# A nanobody at the surface of tRNA-(Guanine-N1)-methyltransferase

A proline sits in a surface loop of our target, tRNA-(Guanine-N1)-methyltransferase, near strands that mix hydrophobic and charged side chains. The binder is a nanobody with three binding loops, CDR1 to CDR3. All structures and binding effects here are predictions, and none is measured.

Target sequence: MSWIDIGHIDEVPLRGARLLKTPMGCIAVFRTAEAEVFAASNSCPHKGGPLSEGIVHGQSVTCPLHNWVFDLNTGEAQGADDGRIETYPLRLEGARILIDASALARRSAA

Starting nanobody: EVQLVESGGGLVQPGRSLTLSCAASGFSISDKLTGWYRQAPGKQRELVAAIVAGATHYADSVKGRFTISRDNAKNSIYLQMNSLRPEDTALYYCAIFGLGIVPSPGDPDYEYWGQGTQVTVSS

The predicted pose of the binder on its target:
């Protein structure tokens, strides 16, 4: 399993997000606590709202378009039928954020 | 200064093979997302194959026929194209993407593209 350094945790605002641009789409990197980060697809399944612009609270994010709430650990919507977002494993090594390269490559067309 | 030099394109008959190469200079590719794209006349540019840290992804139209690989020691990316078809005819581009959470103009995580190498599959 390969890990890629994508930056320093202080580049991500507390209770905020930054974007990781990839050829397969944008990934939002959220900072939920001083030493806690999560990554998920930046497109809300409900009409594509940009989750990076959402409200981060606890380990969840609220979509800015229609206020759907997603758990950043599991990717599951709370209170919504069938809604989920794809999550990407992160690891902290000191203050460096690492992302799982295999997860980046596994996205399939569907 | 970053440079991407593609090579290996040409005119081939259907069913034959070609190997495309992309030599990068000015930075290391070992921690980058890299790939091959193609653009046929009158079509939009499309992803053919991507590789990041040994993990690969292929467009459905080329799965089983094309193989992307990377040689970090040579700072190079390759595309082995087998069982070529006329619909594979296109200008093929090598691309490299920095993976960083704070991309900006002038940032080393900016995307880079080669000028392309033509592949023509025709009898």
């Amino acid at each position: 399993m390969s890990w890629i350094d994508i930056g320093h945790i202080d580049e991500v605002p507390l209770r905020g997000a930054r974007l990781l641009k990839t050829p397969m789409g944008c990934i939002a990197v959220f900072r939920t606590a001083e030493a806690e980060v999560f990554a998920a697809s930046n497109s809300c399944p409900h009409k594509g709202g940009p989750l990076s612009e959402g409200i981060v609270h606890g380990q969840s994010v609220t979509c800015p378009l229609h206020n759907w709430v997603f758990d950043l650990n599991t990717g599951e919507a709370q209170g919504a039928d069938d809604g989920r977002i794809e999550t990407y494993p992160l690891r902290l090594e000191g203050a460096r954020i690492l992302i799982d390269a295999s997860a980046l490559a596994r996205r399939s067309a569907a | 200064e970053v440079q991407l030099v593609e090579s290996g394109g040409g005119l081939v008959q259907p069913g034959r093979s070609l190997t495309l190469s992309c030599a990068a200079s000015g930075f290391s590719i070992s921690d980058k997302l890299t790939g091959w794209y193609r653009q046929a006349p009158g079509k939009q540019r499309e992803l053919v194959a991507a590789i990041v840290a040994g993990a690969t992804h292929y467009a459905d139209s080329v799965k089983g026929r094309f193989t992307i690989s990377r040689d970090n020691a040579k700072n190079s990316i390759y595309l082995q194209m087998n069982s070529l078809r006329p619909e594979d005819t296109a200008l093929y581009y090598c691309a490299i993407f920095g993976l960083g959470i704070v991309p900006s103009p002038g940032d080393p995580d900016y995307e880079y593209w080669g000028q392309g190498t033509q592949v023509t599959v025709s009898s």

Numbering runs sequentially along each chain, with no antibody scheme. Residues belong to the nanobody unless marked as the target's.

At the start, L33 and F97 rest against that proline, target P23. L99 meets target I4 and L20, I101 shares a backbone hydrogen bond with target I6, and E111 forms a salt bridge with target K21. Each trial is compared with the parent sequence, the best design so far.

## CDR3 and CDR1

Would V102E, in CDR3, count as an affinity-maturing substitution? No, predicted affinity stays about flat, so valine remains. Valine only grazes target L19, while glutamate makes a backbone hydrogen bond with it, a bond that needs no acidic side chain.

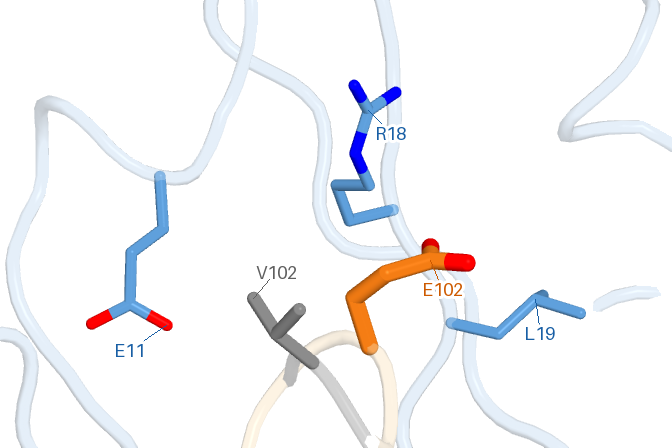
V102E is shown with the old side chain gray, the new one orange, and target E11, R18 and L19 blue. Throughout, dashed lines are the polar contacts of just the one model drawn; some don't hold up in repeat predictions, and the text doesn't count them.

Does T34P, in CDR1, gain or lose affinity? It gains a great deal of predicted affinity and becomes the parent sequence. Threonine has no steady contact, and proline only brushes target P23. In CDR2, however, A50 now meets target P23, A55 reaches target A105, and V52 trades target A101 for target L104. Proline restricts the backbone, so it may help by positioning its neighbours.

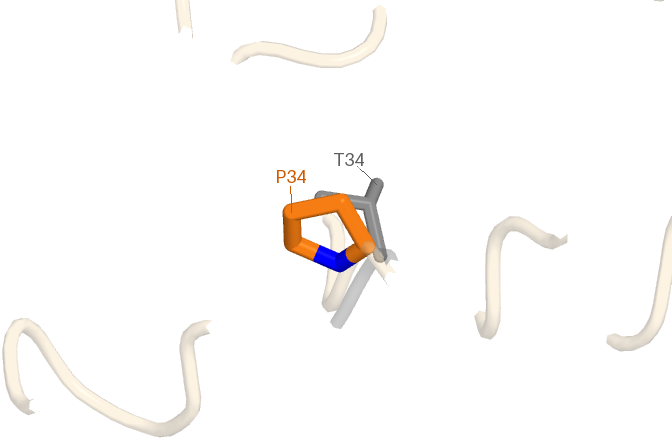
T34P is shown with the old binder laid onto the new pose.

## The target's strands and proline loop

Is the CDR3 pair G98E and G100R expected to keep, gain or lose binding? It is likely to gain binding, and both join the parent sequence. E98 loses glycine's light touch on target K21, while R100 turns several glancing contacts into packing against target I6. That packing or a stiffer loop could help, but neither substitution is tested alone.

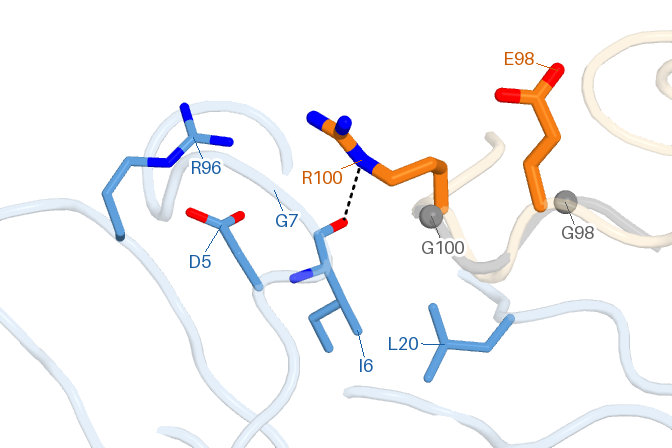
G100R and G98E are shown with target D5, I6, G7, L20 and R96.

Can you tell whether L99V, I101N and V102I together improve affinity? No, predicted affinity drops sharply. The shorter V99 keeps target L20 but loses target I4 and I6. The pose shifts, and I102 takes over the backbone bond and packing that polar N101 gives up. CDR3 seems to slip by one residue along the target strand.

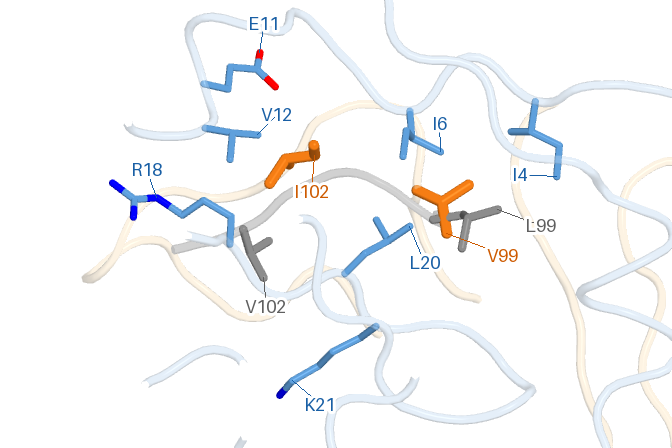
L99V and V102I are shown with target I4, I6, R18 and L20.

Would P34F with the CDR3 substitutions F97Y and P105W mature affinity? No, they severely erode modelled affinity. F34 loses the light touch on target P23, and W105 loses proline's packing on target L19. Where F97 spans target K21, T22 and P23, Y97 holds only the last. Framework residue Y37 also loses its hydrogen bond to the target P23 backbone. We cannot divide the blame from this trial.

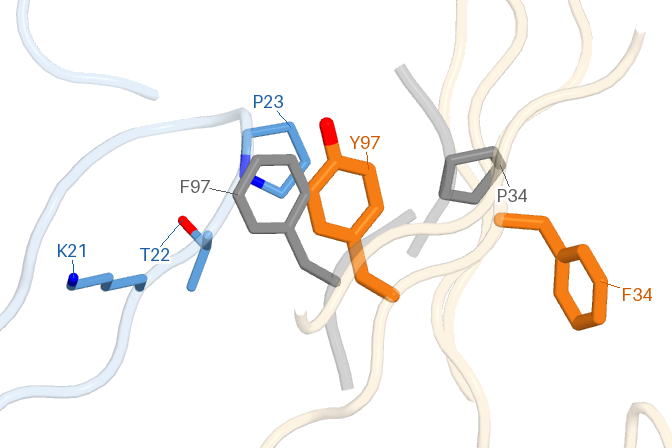
F97Y and P34F are shown with target K21, T22 and P23.

Does I101R alone gain or lose affinity? It loses heavily in the prediction. Isoleucine bonds to the backbone of target I6 and packs against target I6 and R18; arginine merely skims the surface. V102 leaves target L19 to assume those contacts. A long, charged side chain probably fits this largely hydrophobic spot poorly.

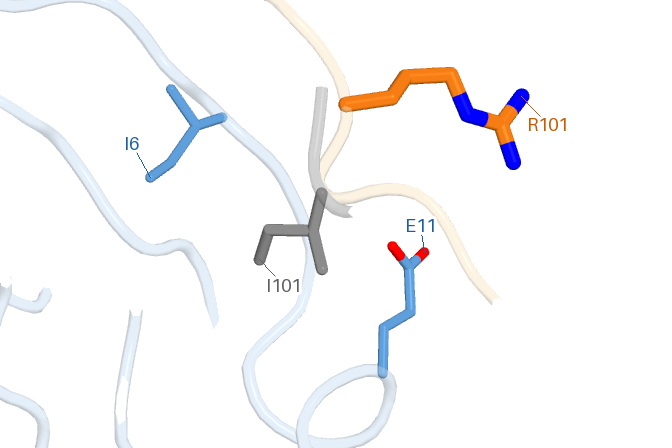
I101R is shown with target I6 and E11, the old binder laid onto the new pose.

Should we expect P34A, F97W and P103M to keep, gain or lose binding? They are predicted to lose binding. In CDR3, M103 lies more firmly against target R18 than proline does, but W97 loses target K21. A34 has no steady contact, and Y37, L47 and A50 lose interactions with target P23. The looser hold on that loop may outweigh the added packing.

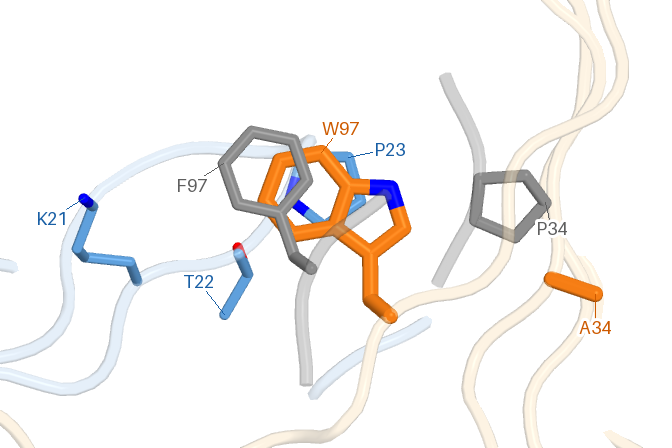
F97W and P34A are shown with target K21, T22 and P23.

## Around target R18 and K21

Do H57Y in CDR2 and I101L and D109L in CDR3 improve affinity? No, computed affinity is about steady, and the parent sequence stands. Y57 lies against target M24, as histidine does. L101 preserves isoleucine's contacts and adds target V29, while L109 replaces a backbone hydrogen bond to target K21 with packing. Leucine appears an acceptable aliphatic replacement at 101.

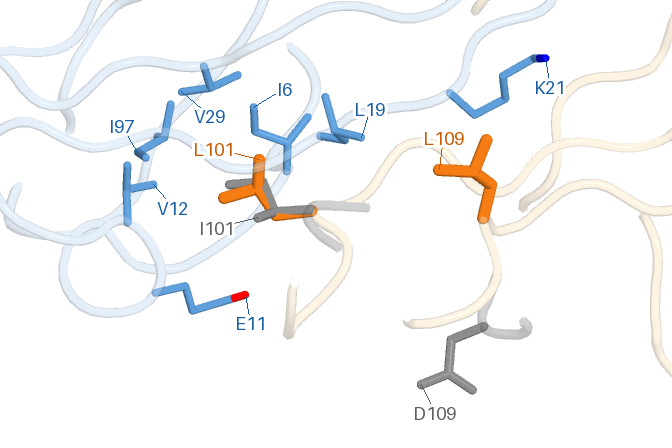
I101L and D109L are shown with target I6, L19, K21 and V29.

Would the CDR3 pair P103R and D109Q mature affinity? No, predicted affinity stays roughly flat, and neither is kept. R103 turns a faint contact with target R18 into a backbone hydrogen bond, while Q109 loses the bond to target K21. The effects may cancel, or both may be small.

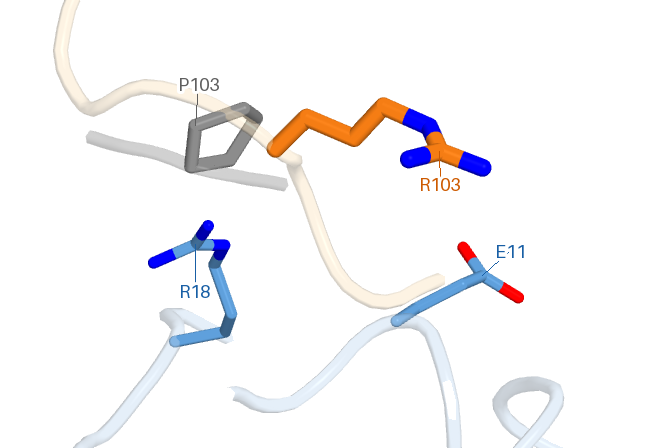
P103R is shown with target E11 and R18.

Does P34L with I101L gain or lose affinity? It loses much of its predicted affinity. L101 still packs but lacks the backbone bond to target I6. L34 makes no steady contact, and target P23 again loses its interactions with Y37, L47 and A50. Since I101L is tolerated in another combination, suspicion falls on removing P34.

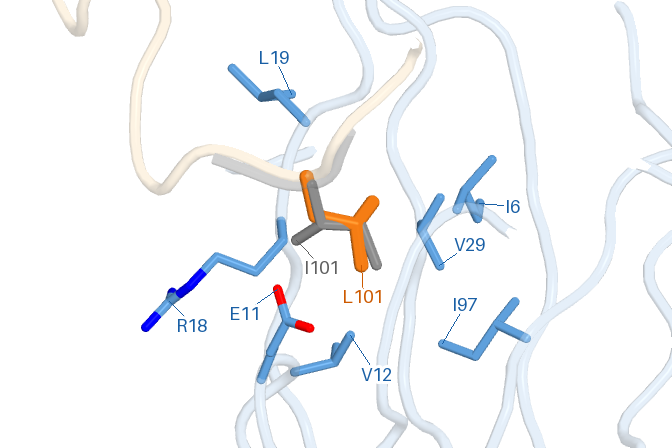
I101L is shown with target I6, V12, R18 and V29.

## CDR2, the target helix and neighbouring loops

Is H57Y alone expected to keep, gain or lose binding? It is likely to keep it, and the parent sequence retains histidine. Either ring rests against target M24, so tyrosine's extra size and hydroxyl seem to add little.

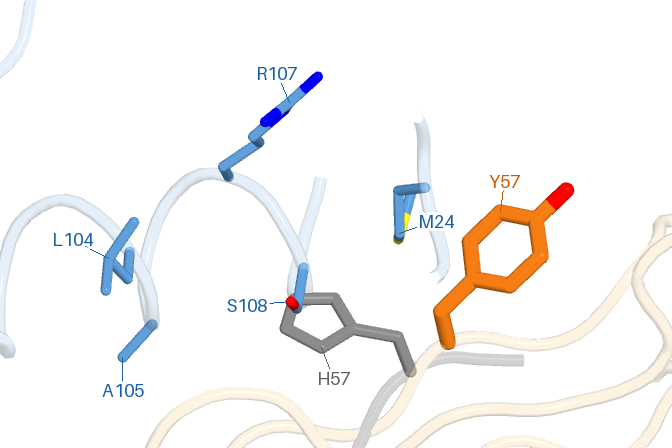
H57Y is shown with target M24, L104, A105 and R107.

Can you say whether A50Y and V52N improve affinity? No, modelled affinity drops steeply. Y50 keeps target P23 and reaches the helix, touching target A105 and bonding to the backbone of target A101. N52 exchanges valine's packing on target P23 and L104 for a hydrogen bond to target S2. Y37 and L47 lose their hold on target P23, suggesting that bulk, polarity or both disturb a close fit.

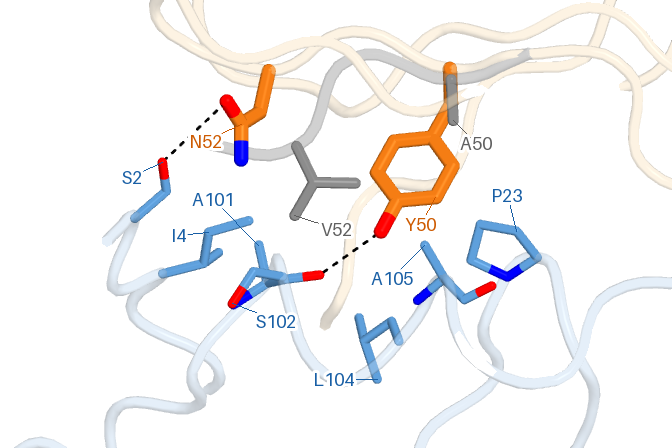
V52N and A50Y are shown with target S2, P23, A101 and A105, the old binder laid onto the new pose.

Would A50F, R100W and D109F be an affinity-maturing set? No, predicted affinity erodes badly. F50 adds target M24 and A105 to alanine's contact, but W100 only grazes target I6, F109 loses target K21, and the pose shifts. A ring at 50 may again crowd the interface, though its effect is not isolated.

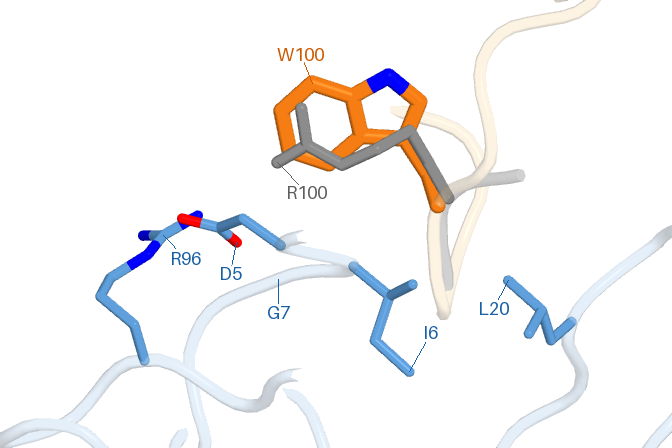
R100W is shown with target D5, I6, G7 and L20.

Does L33I in CDR1, with R100Q, gain or lose affinity? Neither: computed affinity is essentially unchanged, and the parent sequence stays. I33 meets target P23 as leucine does. Q100 retains packing on target I6 and bonds to the backbone of target D5, so a positive charge at 100 appears unnecessary.

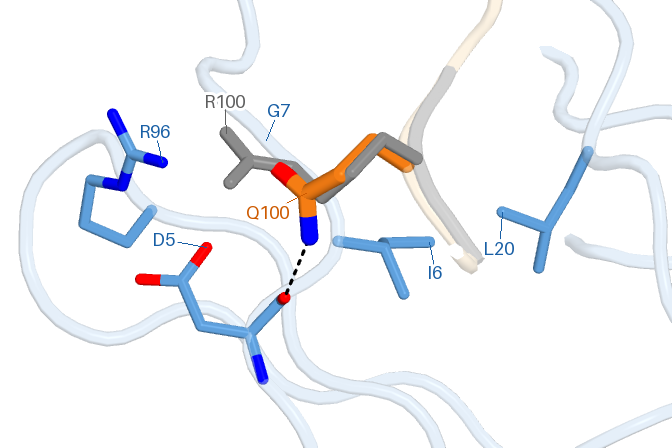
R100Q is shown with target D5, I6, G7 and L20.

Should L33I with H57R keep, gain or lose binding? The pair is predicted to keep it and is not carried forward. I33 still meets target P23, while R57 leaves target M24 to pack against target A105 and bond to its backbone. Position 57 seems able to use either partner.

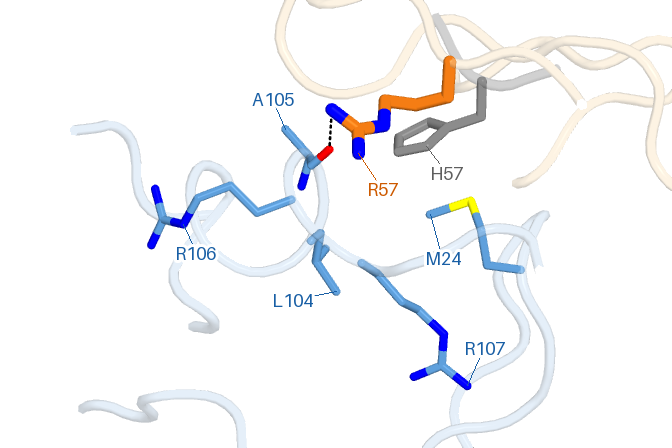
H57R is shown with target M24, L104, A105 and R107.

## The base and middle of CDR3

Do F97Y, P105G and D109R improve affinity? Yes, predicted affinity improves, and all three enter the parent sequence. Y97 covers target K21, T22 and P23, just as phenylalanine does. G105 has only a light touch where proline packs on target L19, and R109 brushes target K21 without aspartate's hydrogen bond. These contacts do not explain the gain, and no single substitution can claim it.

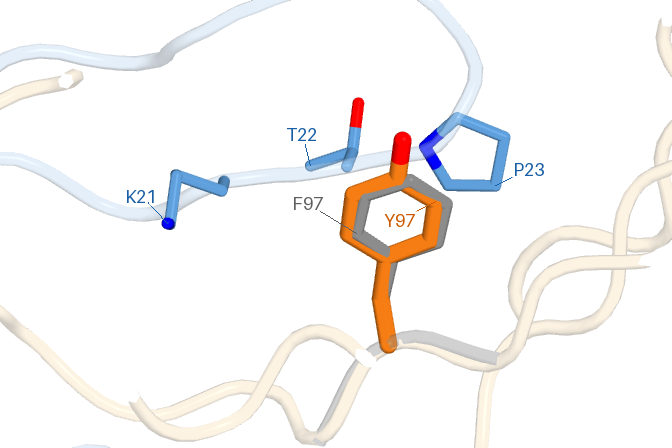
F97Y is shown with target K21, T22 and P23.

Would Y97I mature affinity? No, it greatly erodes predicted affinity. Isoleucine keeps target P23 but loses target K21 and T22, while L33 and Y37 lose their interactions with target P23. A flat, six-membered ring probably covers this loop better than a short, branched chain.

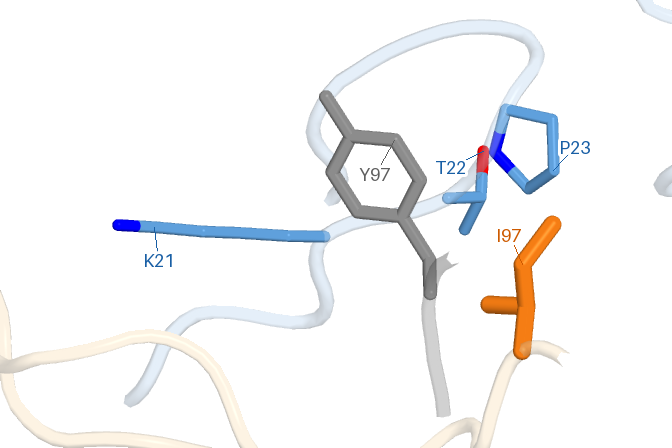
Y97I is shown with target K21, T22 and P23.

Does I101W gain or lose affinity? It loses modelled affinity. Tryptophan keeps isoleucine's partners and adds target E11, V12, L19 and L20. Yet the pose shifts, and L33, Y37 and A50 lose interactions with target P23. Accommodating the large ring here seems to cost the fit elsewhere.

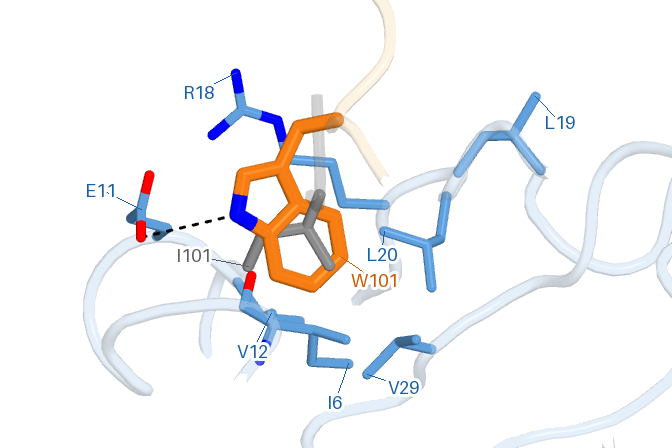
I101W is shown with target I6, E11, V12, R18 and V29.

Is R109L expected to keep, gain or lose binding? It is likely to lose a great deal. Arginine only brushes target K21 and leucine has no steady contact, yet L33, Y37 and L47 all lose interactions with target P23. The local contacts leave this unexplained. Leucine is tolerated here in an earlier combination, so the effect may depend on the surrounding sequence.

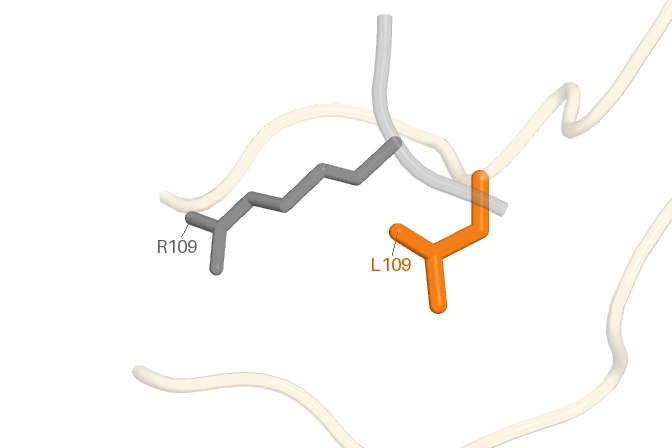
R109L is shown with the old binder laid onto the new pose.

## The whole interface

The best design carries T34P, F97Y, G98E, G100R, P105G and D109R. Its predicted binding is far better than that of the start, and its interface is modelled with confidence.

Final nanobody: EVQLVESGGGLVQPGRSLTLSCAASGFSISDKLPGWYRQAPGKQRELVAAIVAGATHYADSVKGRFTISRDNAKNSIYLQMNSLRPEDTALYYCAIYELRIVPSGGDPRYEYWGQGTQVTVSS

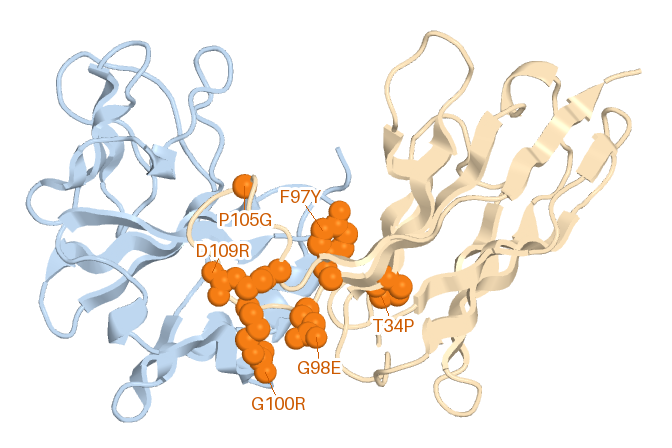
The final complex shows the target pale blue and the binder pale orange, with side chains that differ from the start as orange spheres.

What, then, does this target want? The predictions favor a close enclosure of target P23 by L33, L47, A50, V52 and a phenylalanine or tyrosine at 97, with Y37 bonding to the proline's backbone. Proline at 34 appears to support this arrangement while scarcely touching the target.

Along the strands, they favor leucine at 99 and a medium aliphatic side chain at 101, with backbone bonds from 101 to target I6 and from 102 to target L19. E111 supplies an acidic partner for target K21. Position 57 tolerates variety, and 100 accepts arginine or glutamine.

The predictions argue against arginine or tryptophan at 101, isoleucine at 97 and, in the final sequence, leucine at 109. Combined substitutions also warn, less directly, against replacing P34, putting a ring at 50 or making 52 polar. Above all, they disfavor extra local contacts that come at the expense of the fit around target P23.